Mutations in a minibinder against a clostridial amino acid-binding protein

The target was an amino acid-binding protein from Clostridia, with this sequence: MVKQIAVFLENQEGRLSDCCKVLKQADVNLNSLSIADTKEFGIVRLITDDSEKALAALQKAGFLSTLVELVAIEVPNTAGALADELIALSESGVNIEYMYSYAGKDGHANIGFKTTTPDKAIAVLQAAGAKVL

The starting minibinder had this sequence: GPLTEREIEEIVEEVKRKFARIFRENPELADMLGASLRRKAELERKGEDPEIYEKDRRALINFFEILKRRQ

In silico complex, binder last:
């Protein structure tokens, strides 16, 4: 399981910039940043090199934030590699609430996703030959 | 006095019921609310830094204001 930070942001000018300044001042490296946006708020999803340090800094700055556990796999950056893993998950009936890719080691990408059934997802992926992180 | 873990869980469940669609569509919100309430309770127990306490209070107020607009 990989720890993601989820941050609640009002859709107000400058709030994302404020969040980024907190992370910069905390000297935390970002491996991934994505935004699930709605009309009135967004959820920023972060994968960092030090999730506890990043979370503490964001909370001290007054951001509503928490840790979320993701299932993550490493896939080669080759045609069809991700598709094979997603097909296995889909056929197993594993629910995926959201997913995204982020940079992995040379020649690889990491794919992280949130599921209500993480143990089932891990078992399916391992049976399909995936490298679970 | 500061909220207990049971009281925090009861508040989170009550808010989830009141704003059921928003929380179903954004499951992270319940965890964010719970974490914020726990931090607020911890700051109250320690009697720490009023500036940090005020920021947490404002963040919760803004959160509930947004939920009300989406209702």

None of these binders was made or assayed, so every structure and every effect on binding is a prediction.

With Arg70→Ala, the binder's predicted affinity for the target rose sharply. The arginine, on helix 4, had hydrogen-bonded to target Thr38 and lain against Glu40 and Phe41. Alanine kept only Glu40, but binder Ile22, Leu29 and Ile66 gained contacts with target Phe41, Ile43 and Glu40, respectively. Removing a long side chain may have let these hydrophobic residues settle closer. This design became the template for the next mutation.

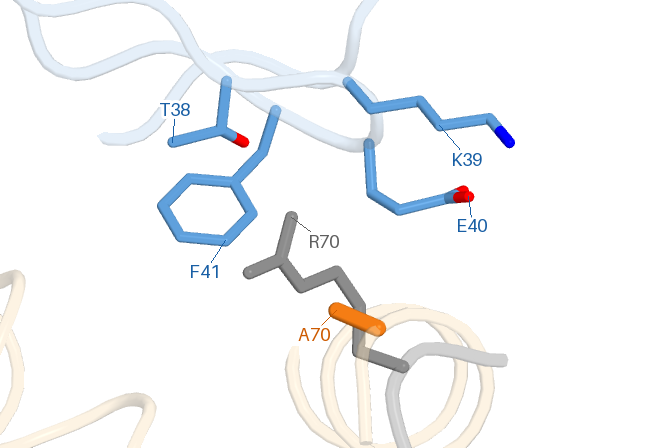
Arg70→Ala, with the old side chain in gray, the new one in orange, and target Thr38, Lys39, Glu40 and Phe41 in blue. Dashes in these pictures mark polar contacts in a single prediction; the text goes by what most predictions agree on, which may be fewer bonds.

Of the two, the template and the Phe63→Lys variant, the better predicted binder was the template, by far. The phenylalanine on helix 4 had rested on target Phe8 and Leu64, whereas the variant could not be placed reliably on the target. A charge probably fitted poorly on that oily surface.

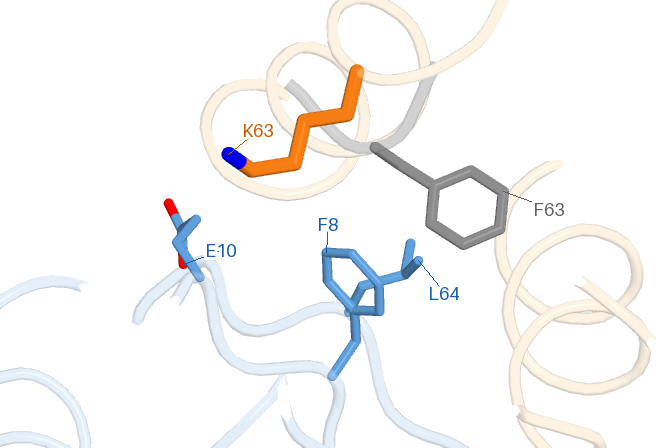
Phe63→Lys laid onto the template's pose, beside target Phe8, Glu10 and Leu64.

Pro27→Asn on the binder sent predicted binding far below the template's. This loop proline had only grazed target Glu97, yet the variant had no dependable binding mode. So light a contact did not explain the loss; perhaps proline's rigidity shaped the loop leading into helix 3.

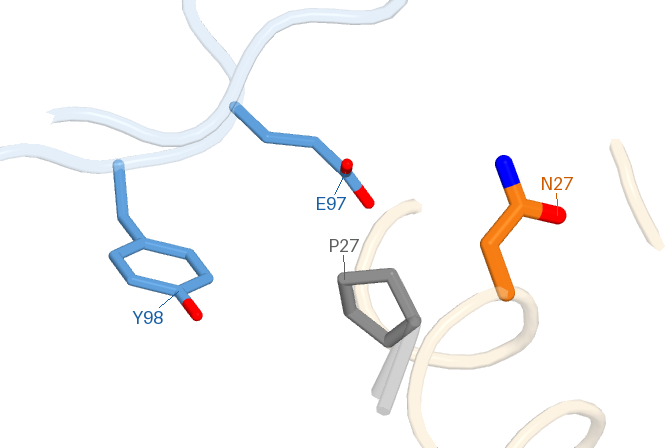
Pro27→Asn near target Glu97 and Tyr98.

Ile66→Asn, set against the template, was predicted to be much weaker. From helix 4, isoleucine had touched target Phe8, Glu10, Glu40 and Phe41, and with asparagine the docking became uncertain. The two side chains are similar in size, so a polar amide beside two aromatic rings was the likely trouble.

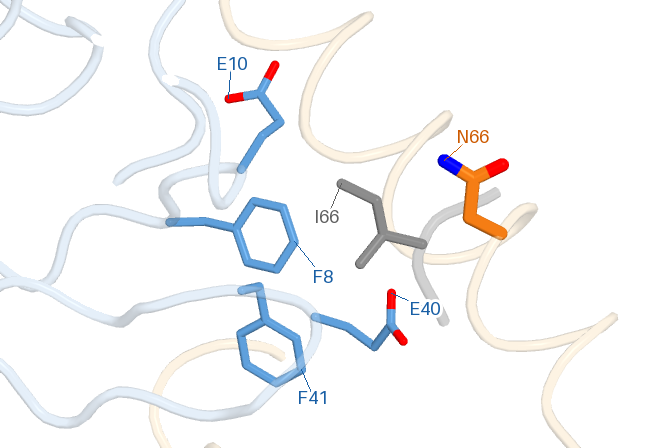
Ile66→Asn overlaid on the template's pose, with target Phe8, Glu10, Glu40 and Phe41.

Honestly, the Arg39→Val mutant looked like an improvement in predicted binding. Both residues at this helix 3 position leaned on target Gln59. Elsewhere, binder Lys55 reached target Ala61, while binder Leu29 left target Ile43 and binder Arg69 lost its salt bridge to target Glu40. Those exchanges gave no clear reason for the gain. Val39 joined Ala70 in the template.

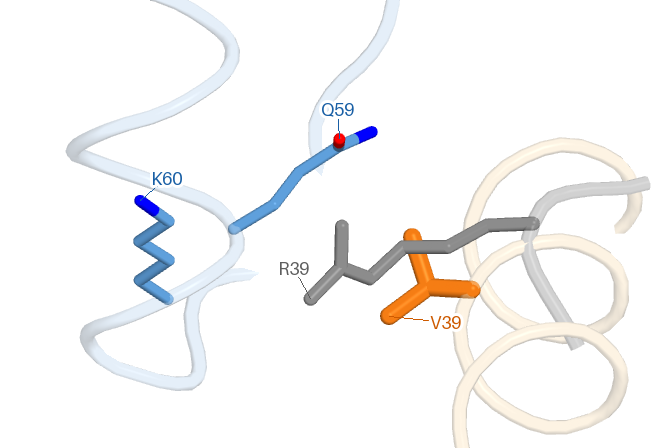
Arg39→Val beside target Gln59 and Lys60.

With Glu28→Phe, the computed affinity fell steeply. The glutamate on helix 3 had formed a salt bridge with target Arg45 and a hydrogen bond with Tyr98, while nestling against Ala6, Ile43 and Tyr98. Phenylalanine retained only Ile43. A new salt bridge from binder Arg21 to target Glu40 apparently could not make up for the lost polar network.

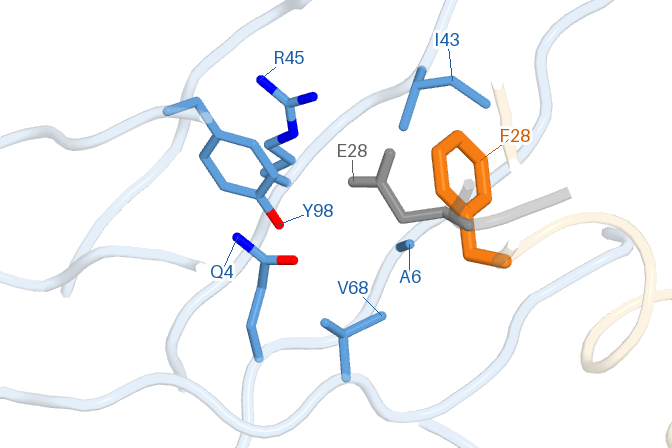
Glu28→Phe among target Ala6, Ile43, Arg45 and Tyr98.

Between the template and the Leu29→Asp variant, the prediction strongly favored the template. The leucine on helix 3 had covered target Phe8 and Phe41, and no convincing complex emerged with aspartate. Burying a carboxylate costs it its water, and these rings presumably offered little in return.

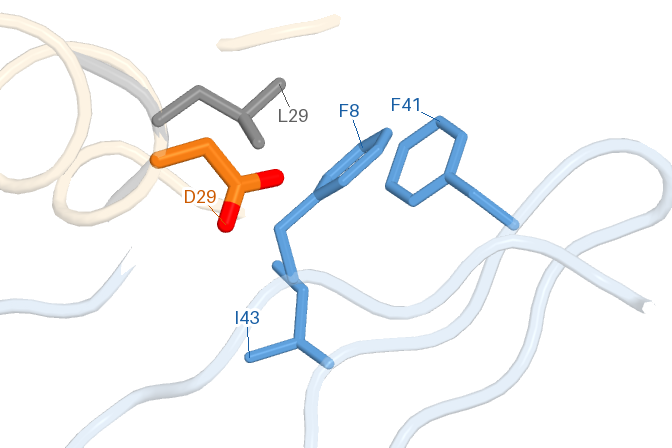
Leu29→Asp placed on the template's pose, with target Phe8, Phe41 and Ile43.

Asp31→Thr and Arg69→Met together brought predicted binding down from the template's level. On helix 3, threonine met target Thr66 as aspartate had. On helix 4, methionine skimmed target Glu40 as arginine had. Binder Leu29 even regained target Ile43, so the contacts neither explained the decline nor singled out either mutation.

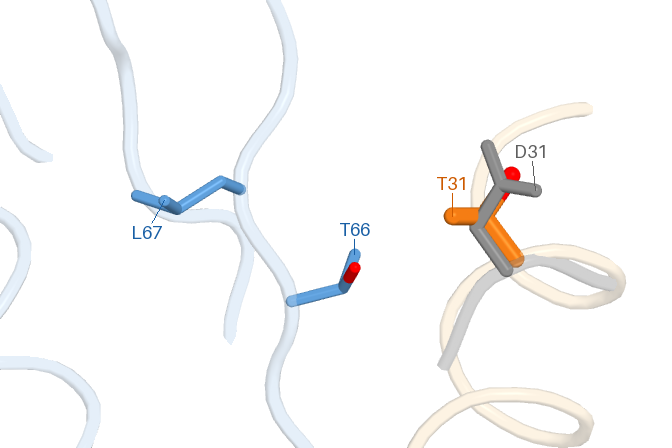
Asp31→Thr beside target Thr66 and Leu67.

Glu28→Gln with Met32→Ser, compared with the template, came out far weaker in the prediction, and its position on the target was unresolved. Glutamine removed the charge that had paired with target Arg45. Serine, a turn along helix 3, replaced a methionine that had spanned target Ala6, Val7, Phe8, Ile43, Ser65 and Thr66. Either loss might have been enough.

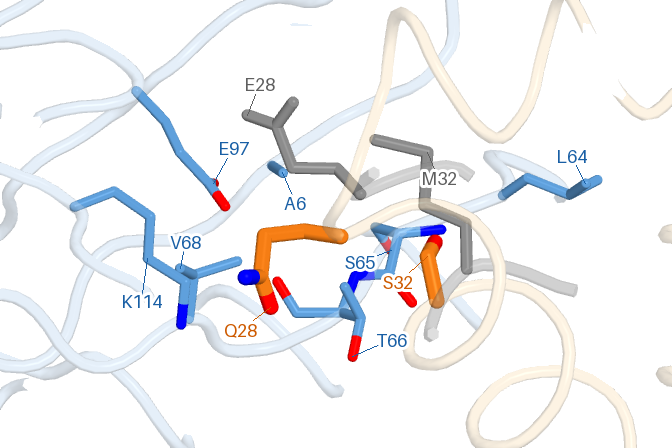
Glu28→Gln and Met32→Ser laid onto the template's pose, near target Ala6, Leu64, Ser65, Thr66 and Glu97.

The mutant carrying Leu29→Lys and Ala59→Leu looked like a long step backward in modelled binding, with no trustworthy docking. Lysine put a charge where leucine had met target Phe8 and Phe41. The new leucine on helix 4 added bulk where alanine had just brushed target Gly62 and Leu64. The first change echoed the aspartate result, but the two effects could not be separated.

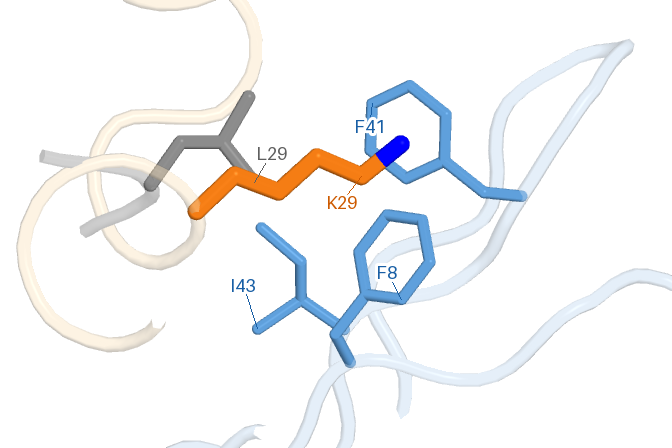
Leu29→Lys superposed on the template's pose, with target Phe8, Phe41 and Ile43.

With Leu29→Trp alone, the expected affinity dropped heavily. Leucine's seat on target Phe8 and Phe41 again gave way to an uncertain complex. Since a large aromatic ring fared badly as well as a charge, this position seemed to need leucine's size and shape along with its hydrophobicity.

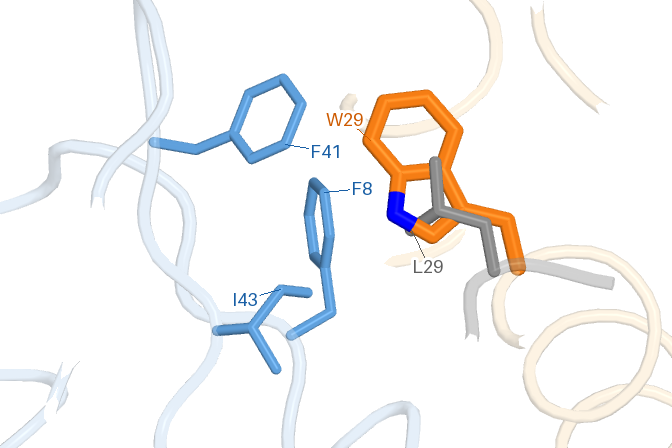
Leu29→Trp near target Phe8, Phe41 and Ile43.

Of the template and the Ile52→Gln variant, neither was the better predicted binder. Glutamine on helix 4 preserved isoleucine's contact with target Lys60 and added a hydrogen bond to the backbone of target Gln59. That bond may simply have replaced one to water. The template kept isoleucine.

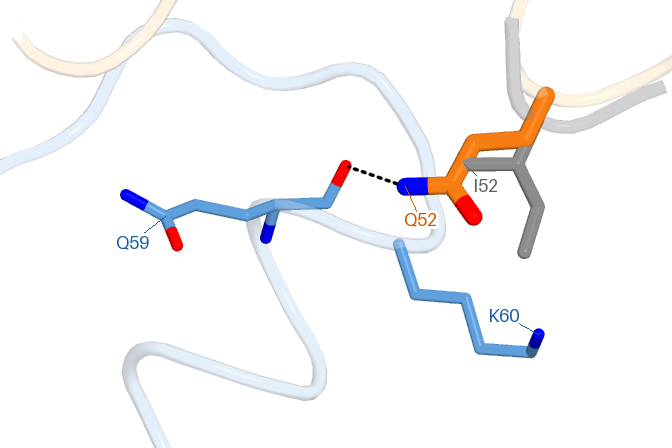
Ile52→Gln beside target Gln59 and Lys60.

Asp31→Glu and Ala59→Asp on the binder lowered predicted binding greatly. Residue 31 still met target Thr66, and residue 59 remained at the edge of target Gly62 and Leu64. Some contacts formed elsewhere, but binder Asn26 and Glu28 lost target Ile43, and binder Ile52 lost target Lys60. A carboxylate near target Leu64 was a plausible cause, although neither mutation was tried alone.

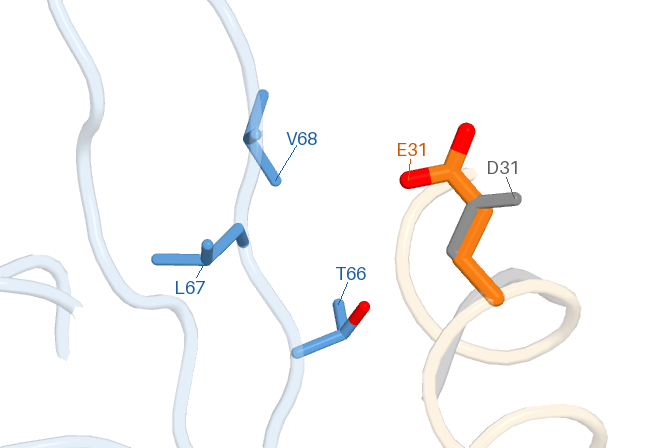
Asp31→Glu with target Thr66, Leu67 and Val68.

Asp56→Ile, against the template, was predicted to be stronger. The aspartate on helix 4 had made no lasting contact, whereas isoleucine lightly touched target Gln59 and Gly62. Binder Ala59 also settled onto target Gly62, and binder Arg69 recovered its salt bridge with target Glu40. Trading a charge for a nonpolar group may have helped the helix lie closer. Ile56 was carried forward.

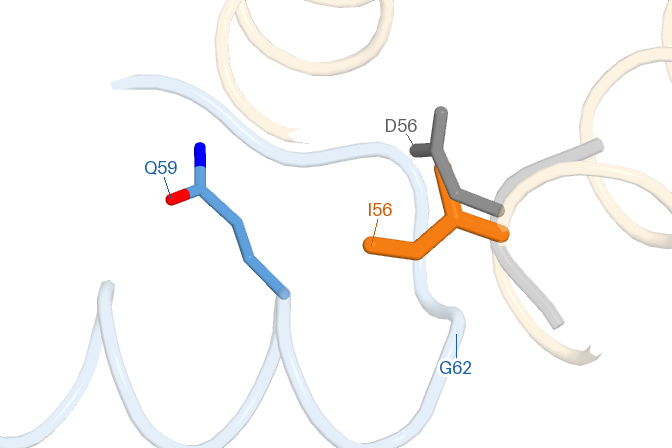
Asp56→Ile near target Gln59 and Gly62.

Honestly, the Asn62→Lys mutant looked like a wash in the prediction. The asparagine on helix 4 had hydrogen-bonded to target Glu10, which lysine scarcely reached. Loose attraction between opposite charges may have compensated, or the bond may have been worth little. Asparagine stayed.

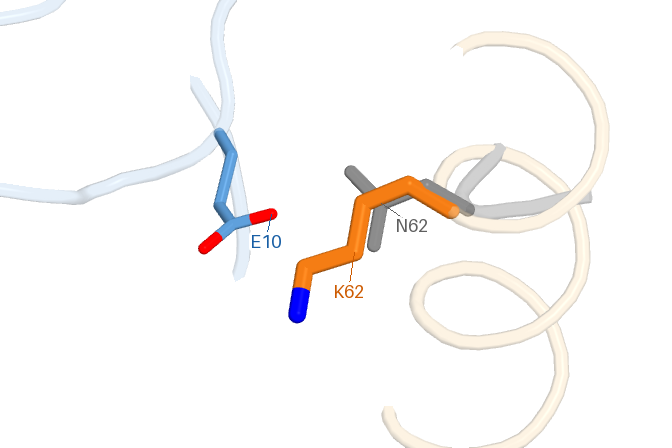
Asn62→Lys beside target Glu10.

With Met32→Ile and Ala59→Gly, the predicted affinity rose. The branched isoleucine retained target Ala6, Phe8, Ile43 and Leu64 but gave up methionine's reach to Val7, Ser65 and Thr66. Glycine lost alanine's contact with target Gly62 and only grazed Leu64. Among other shifts, binder Pro27 came to rest on target Glu97 and Tyr98, and binder Glu28 gained packing against Tyr98. The binder may have seated itself a little differently, but the credit belonged to the pair, and both entered the template.

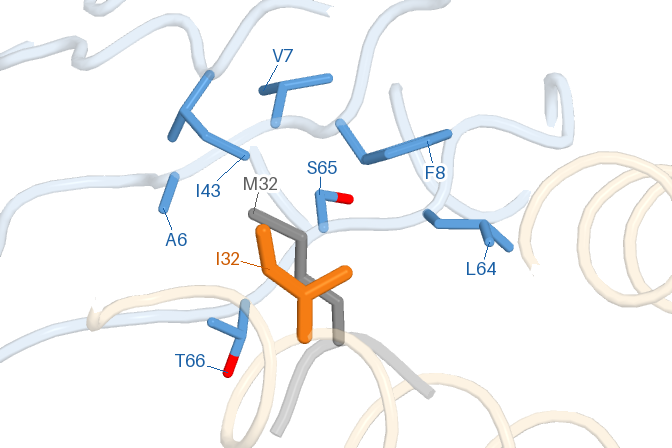
Met32→Ile among target Ala6, Val7, Phe8, Ile43, Leu64, Ser65 and Thr66.

Between the template and the variant with Glu14→Arg and Asn62→Lys, predicted binding offered little to choose. Position 14, on helix 1, had no regular partner on the target with either charge. Lysine again forfeited the hydrogen bond to target Glu10, while binder Arg69 gained packing on target Glu40. The bond once more appeared dispensable, and neither mutation was kept.

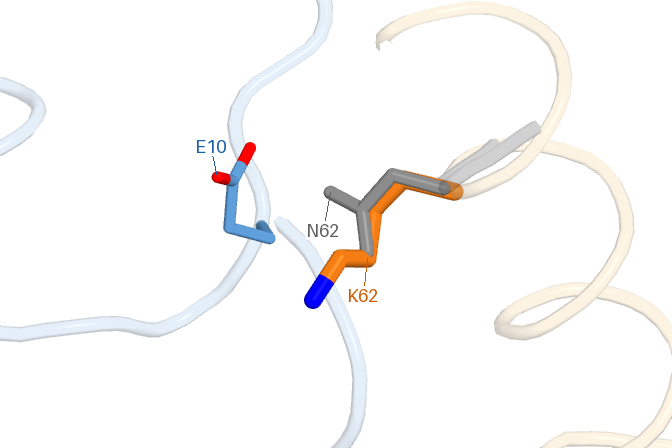
Asn62→Lys in the double mutant, with target Glu10.

Glu28→Arg on the binder left predicted binding far short of the template's. Arginine held none of glutamate's contacts with target Ala6, Ile43, Arg45 and Tyr98, and the binder adopted a different pose. Repulsion from target Arg45 probably compounded the loss of the salt bridge.

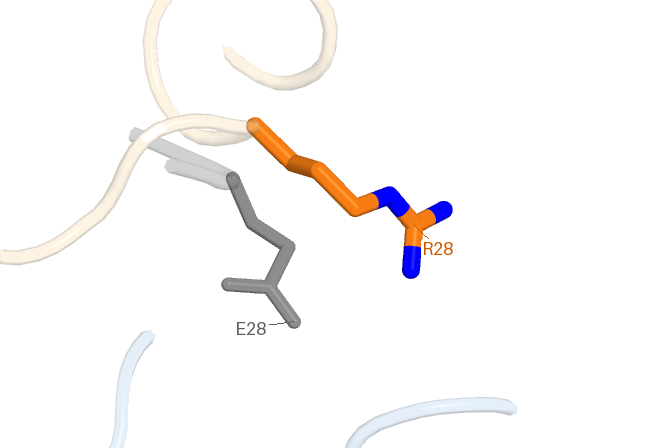
Glu28→Arg, with the old binder laid onto the new pose.

Leu60→Met and the template were about equivalent in computed affinity. Both side chains on helix 4 lay against target Leu64, and scattered gains and losses elsewhere seemed to balance. Either hydrophobic residue apparently served, and leucine was retained.

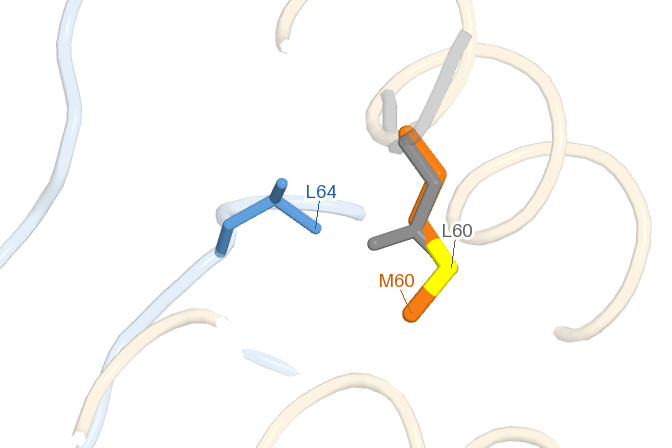
Leu60→Met beside target Leu64.

The best design overall carried Met32→Ile, Arg39→Val, Asp56→Ile, Ala59→Gly and Arg70→Ala. It had a confidently modelled interface and was predicted to bind far better than the start. Its sequence was: GPLTEREIEEIVEEVKRKFARIFRENPELADILGASLRVKAELERKGEDPEIYEKIRRGLINFFEILKRAQ

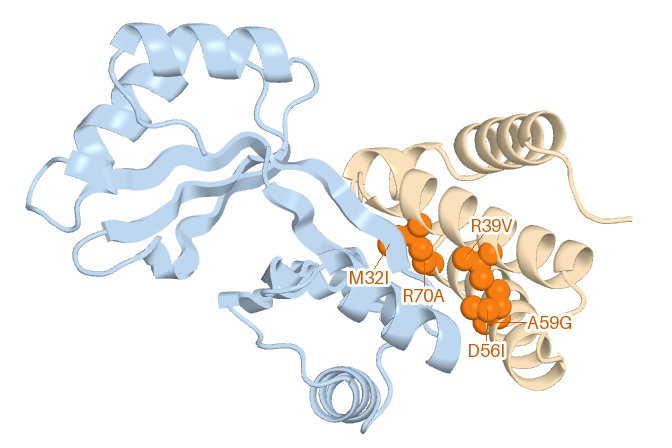
The final complex, with the target in pale blue, the binder in pale orange and side chains that differ from the start as orange spheres.

Above all, the predictions favored hydrophobic cover for target Phe8, Phe41, Ile43 and Leu64, supplied by binder Leu29, Ile32, Phe63 and Ile66. They disfavored charge at positions 29 and 63, a polar amide at 66, and tryptophan's bulk at 29. Beside that patch, they favored binder Glu28, paired with target Arg45 and Tyr98, over an aromatic or positive residue, and proline over asparagine just before it.

Around this core, the predictions preferred compact nonpolar residues to arginine at binder positions 39 and 70, and isoleucine to aspartate at 56. Glycine or alanine looked safest at 59, although that position was only ever changed alongside another. Hydrogen bonds from positions 52 and 62 made little predicted difference. The favored binder thus had a well-fitted hydrophobic face and an anchoring glutamate, with no charged side chain set into the middle of the target's aromatic patch.